# Side-chain substitutions in a nanobody directed at a DUF86 protein

The target was a bacterial DUF86 domain-containing protein.

Target sequence: MVPLGIDREKIALQLERLEEYLKELEDIKERFKKGEEDKALLPAVERLLQITTEECLNIGSHLIAGLGLKRADTYKEVFVRLKDAGIISGKLGTVMEEFASFRNRLVHLYYEVSRKEIISKLEETGFLREFAQQILAYLEKNQT

Starting nanobody, numbered sequentially along the chain: EVQLVESGGGLVQAGGSLRLSCVASGITDDLLKMAWYRQPPGNERDWVATIWGDDTYYADSVKGRFTVSRDNAKNTLYLQMNSLEPEDTATYYCWDYINQIWGQGTLVTVSS

All structures and binding changes reported here were predicted, not measured.

## CDR1, CDR2 and CDR3 in combination

The first step evaluated L32F, W52A and W95I together, and the variant was predicted to bind more loosely than the starting design, which remained the reference. Binder W52 had rested against target K29, F32, K33, I119, L122 and E123, and binder L32 against target S120, while W95 had no stable contact. The variant could not be placed reliably. Removing the broad indole ring was a plausible cause, although this step did not isolate it.

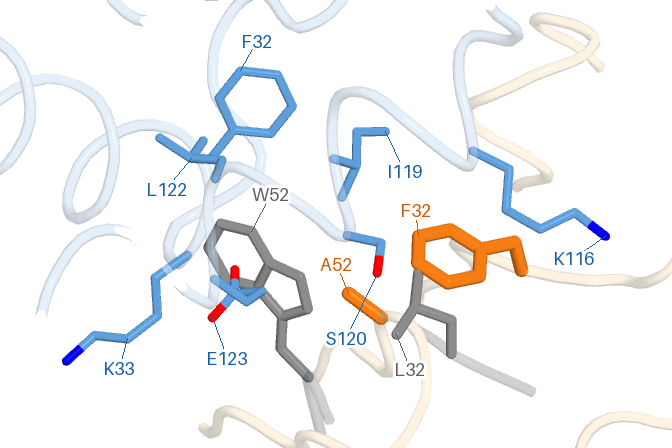
W52A and L32F near target F32, K33, I119 and S120, with old side chains in gray, new ones in orange and target residues in blue. Each close-up shows one of several predicted models, with close polar atoms joined by dashes; the text follows the consensus of the predictions, so the two can differ.

The next step combined L32Y, W95N and Y97V, for which predicted binding was tighter, and all three were carried forward. Binder Y32 reached target K116 as well as S120, and position 95 still had no stable contact. Binder V97 kept only target E37, giving up F32, R115 and I119, and the salt bridge from binder D30 to target K116 disappeared. The longer reach of Y32 may have helped, but no single substitution could be credited.

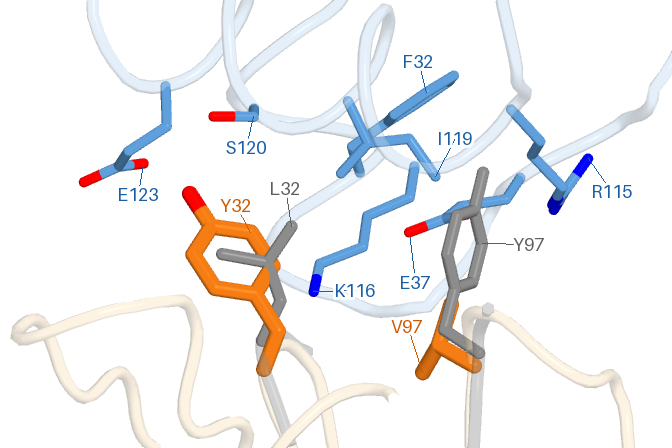
Y97V and L32Y with target F32, E37, K116, I119 and S120.

## CDR2 position 52

With W52F, the modelled interaction lost much of its strength against the reference. Binder W52 had spanned the target helices bearing F32 and I119, whereas the phenylalanine variant had no reliable placement. A smaller aromatic ring apparently could not cover this largely nonpolar patch.

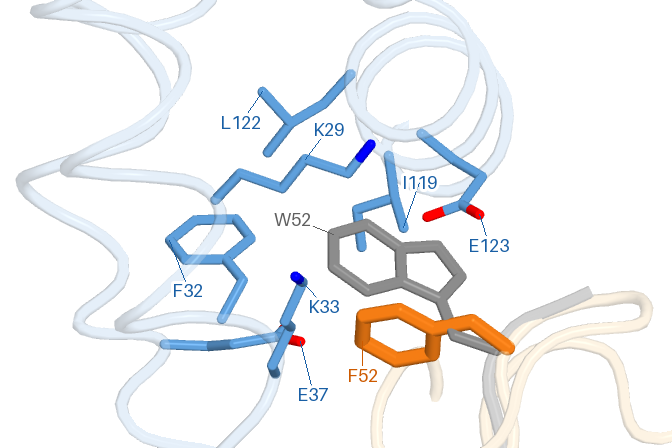
W52F, laid onto the reference pose, with target K29, F32, I119 and L122.

The W52G variant's expected engagement with the target faded sharply. Glycine left no side chain to fill the same patch, and no dependable complex emerged, consistent with a need for bulk there.

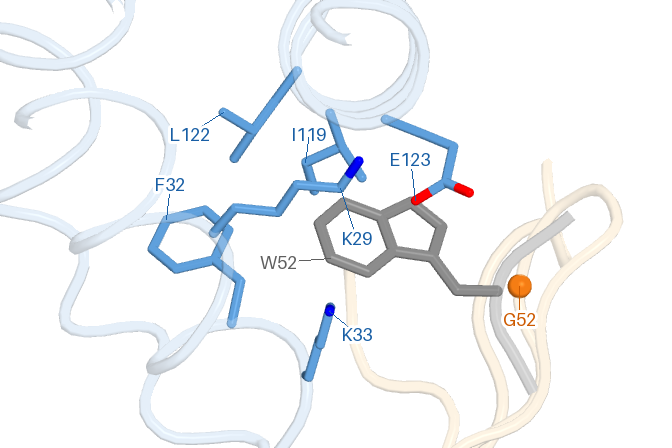
W52G, laid onto the reference pose, with target F32, K33, I119 and L122.

## CDR1 positions 29 and 32 and CDR2 position 57

For D29F, predicted binding strength shrank greatly. Binder D29 had met target K116 through a salt bridge, a backbone hydrogen bond and packing; the variant's position was uncertain. Losing the carboxylate may have been costly in this background, where binder D30 no longer paired with that lysine.

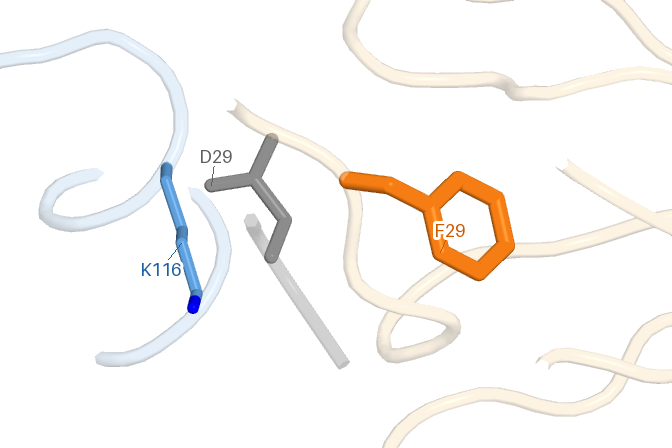
D29F, laid onto the reference pose, with target K116.

Y57L gave a far looser predicted binder than the reference. Binder Y57 had lain against target K33, and no trustworthy pose was found with leucine. The flat tyrosine ring may support the lysine's hydrocarbon chain better than a branched side chain does.

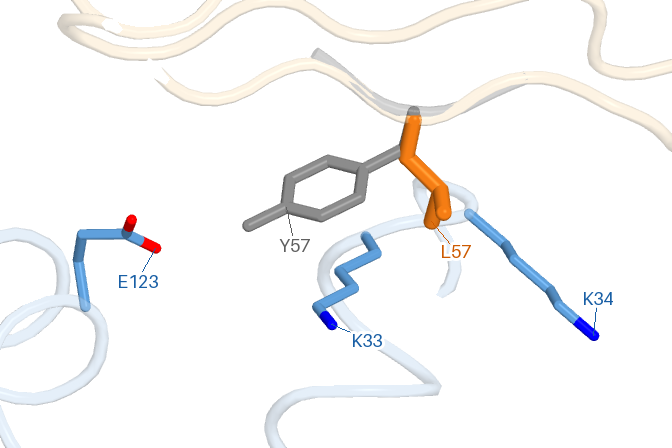
Y57L, laid onto the reference pose, with target K33, K34 and E123.

Y32K with Y57Q was also probably much looser. The pair removed the binder rings lying against target K116, S120 and K33, and the complex could not be modelled with confidence. Lysine may also have been repelled by target K116, but the two effects were not separable.

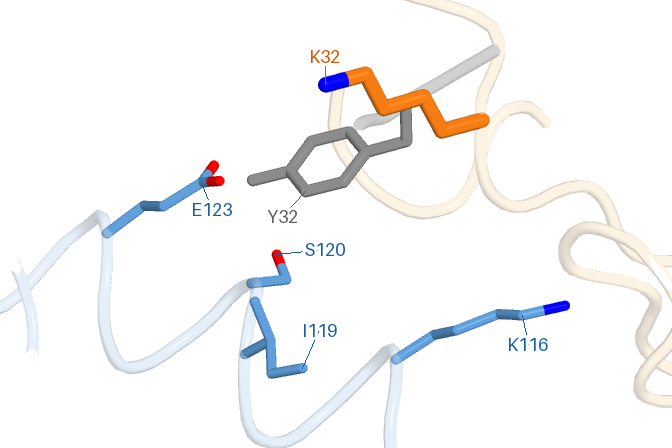
Y32K with target K116, I119, S120 and E123.

## CDR3 position 97 and CDR1 positions 29 and 33

With V97Y, the computed interaction gained strength, and this variant became the reference. Valine had touched only target E37, whereas the restored tyrosine packed against target F32, E36, R115 and I119. Binder D30 regained its salt bridge to target K116, while binder K33 lost one to target E37. The large ring presumably bridged a gap that valine left open, suggesting that the earlier three-substitution gain had come despite Y97V.

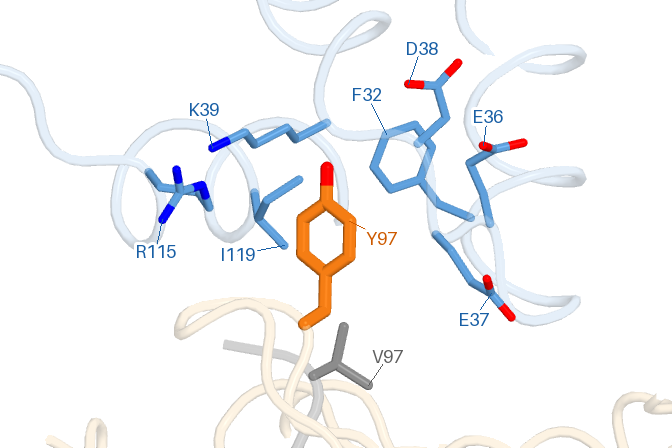
V97Y with target F32, E36, E37, R115 and I119.

Under D29Y and K33Y, expected engagement intensified, and both substitutions were retained. Binder Y33 kept the lysine's packing and backbone hydrogen bond with target F32, and added packing on I119 and a hydrogen bond to the E36 backbone. Binder Y29 gave up a backbone hydrogen bond to target K116 and made no lasting contact. The new contacts pointed to K33Y, though it was not tested alone. Unlike in the D29F step, binder D30 was already paired with target K116, which may have made D29 dispensable.

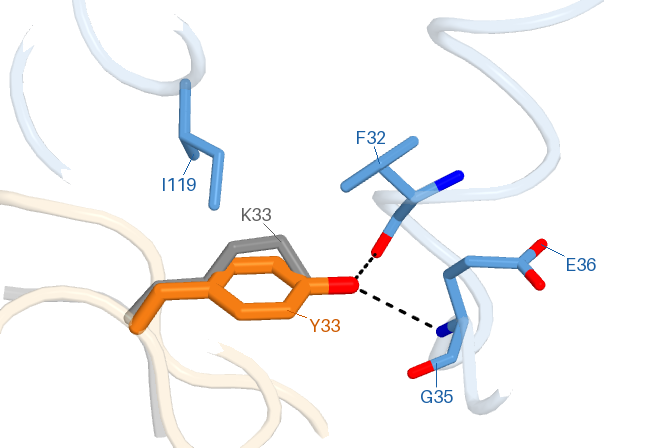
K33Y with target F32, G35, E36 and I119.

## CDR2 and CDR3 position 98

For W52N, predicted binding strength fell steeply, and the reference was kept. The variant had no reliable placement. A small polar amide was probably a poor substitute for the binder's indole against target F32, I119 and L122.

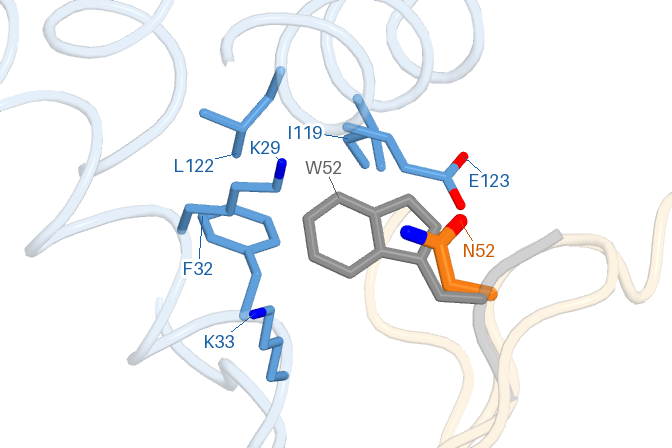
W52N, laid onto the reference pose, with target F32, I119, L122 and E123.

Y57K and I98K together produced a far looser predicted binder. Binder Y57 had packed on target K33, and binder I98 on target K116 and I119, with a backbone hydrogen bond to R115. No dependable pose remained. Both substitutions put positive charge beside basic target residues, so either could have contributed.

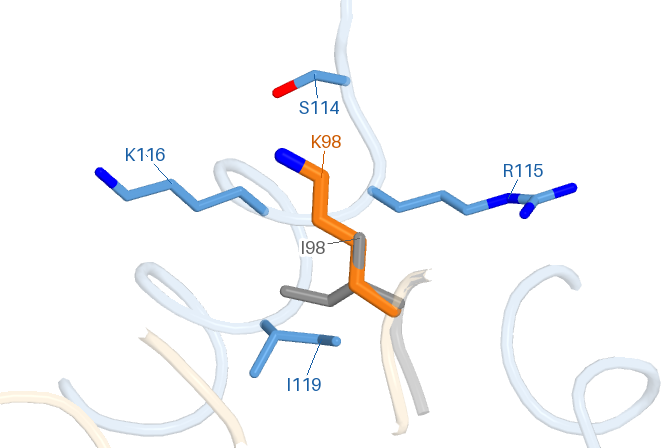
I98K, laid onto the reference pose, with target R115, K116 and I119.

## CDR3 and CDR1 position 32

Y97W with I98P was probably looser than the reference. Binder W97 kept the tyrosine's packing partners but hydrogen-bonded to the target backbone at E36 and E37 instead of D38. Binder P98 lost target I119, and the salt bridge to target K116 passed from binder D30 to D96. Reduced nonpolar contact or proline's constraint on the loop might explain the decline, but neither substitution was isolated.

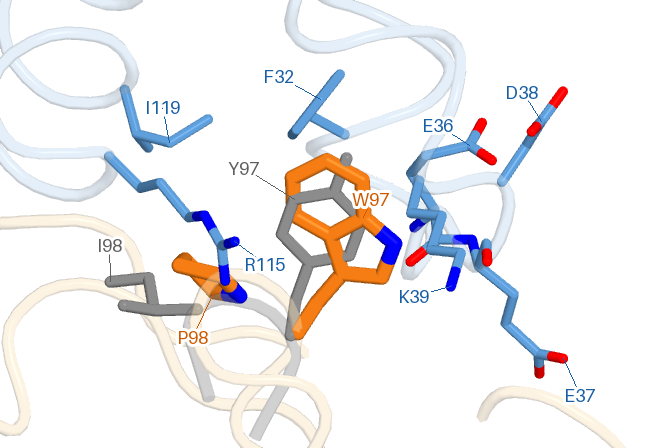
Y97W and I98P with target F32, E36, E37, D38 and I119.

With Y32W, Y33V and Y97R, the modelled interaction lost strength. Binder W32 contacted only target E123, and binder V33 only target F32, without the former backbone hydrogen bonds. Binder R97 formed a salt bridge with target D38 but shed much of the tyrosine's packing. All three positions lost target I119, which the new charge pair apparently did not offset.

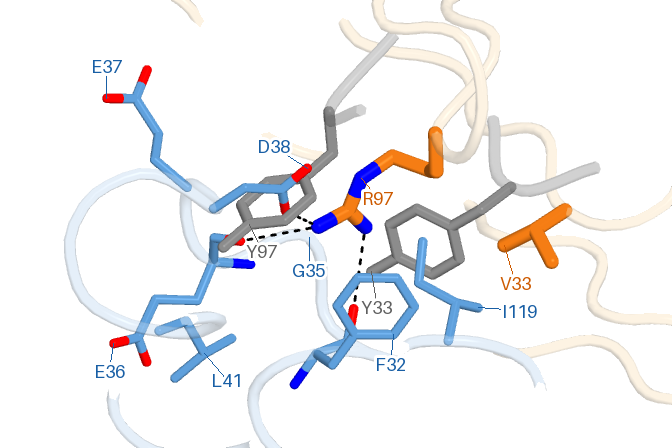
Y97R and Y33V with target F32, E36, D38 and I119.

For Y32H, Y57H and Q100E, expected engagement faded greatly. Binder H32 held none of the tyrosine's contacts with target K116, I119, S120 and E123, although binder H57 still lay against target K33. Position 100 left target E37 and K39 for a salt bridge with R115, while binder D30 lost target K116. Weakened CDR1 contact was a possible cause, though not an isolated one.

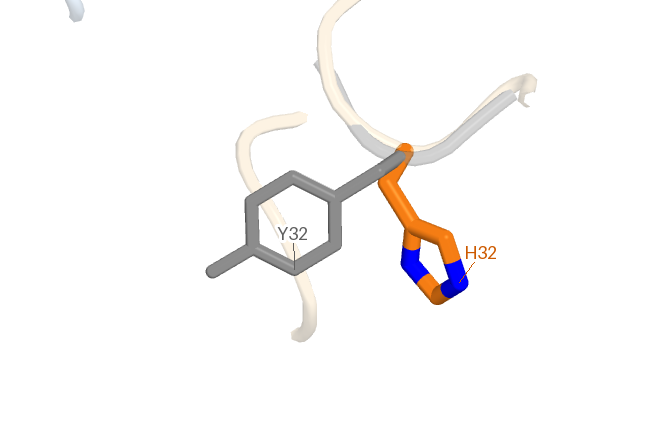
Y32H, with the old binder laid onto the new pose and no target residue close enough to be drawn.

For Y32T and Y97I, computed binding strength shrank markedly, and the binder shifted on the target. Binder T32 made no stable contact, and binder I97 had only a backbone hydrogen bond to target R115. These shorter, branched side chains probably could not reach the surfaces that the tyrosines had covered.

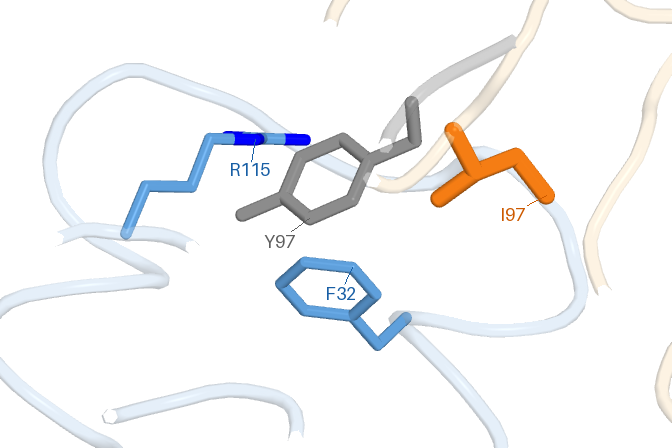
Y97I, with the old binder laid onto the new pose, near target F32 and R115.

## The resulting interface

The best design carried D29Y, L32Y, K33Y and W95N, with Y97 restored. It had a confidently modelled interface and was predicted to bind far more tightly than the starting nanobody.

Final sequence: EVQLVESGGGLVQAGGSLRLSCVASGITYDLYYMAWYRQPPGNERDWVATIWGDDTYYADSVKGRFTVSRDNAKNTLYLQMNSLEPEDTATYYCNDYINQIWGQGTLVTVSS

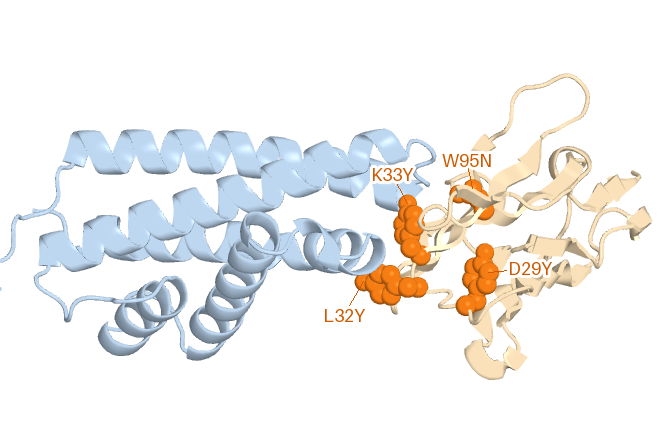
The whole final complex, with the target in pale blue, the binder in pale orange and side chains that differ from the start as orange spheres.

The predictions favored large aromatic side chains around target F32 and I119. Binder position 52 needed tryptophan, as phenylalanine, glycine and asparagine each fared far worse. Tyrosine was preferred at binder position 57, against target K33, and at 97, against F32, I119 and the E36–K39 stretch. Tyrosines at binder positions 32 and 33 added packing and hydrogen bonds, although their support came only from combined substitutions.

The favored design also kept binder I98 against target I119 and binder D30 paired with target K116. The predictions argued against shrinking the contacting rings, placing lysine beside the target's basic residues, or trading broad packing for a new salt bridge.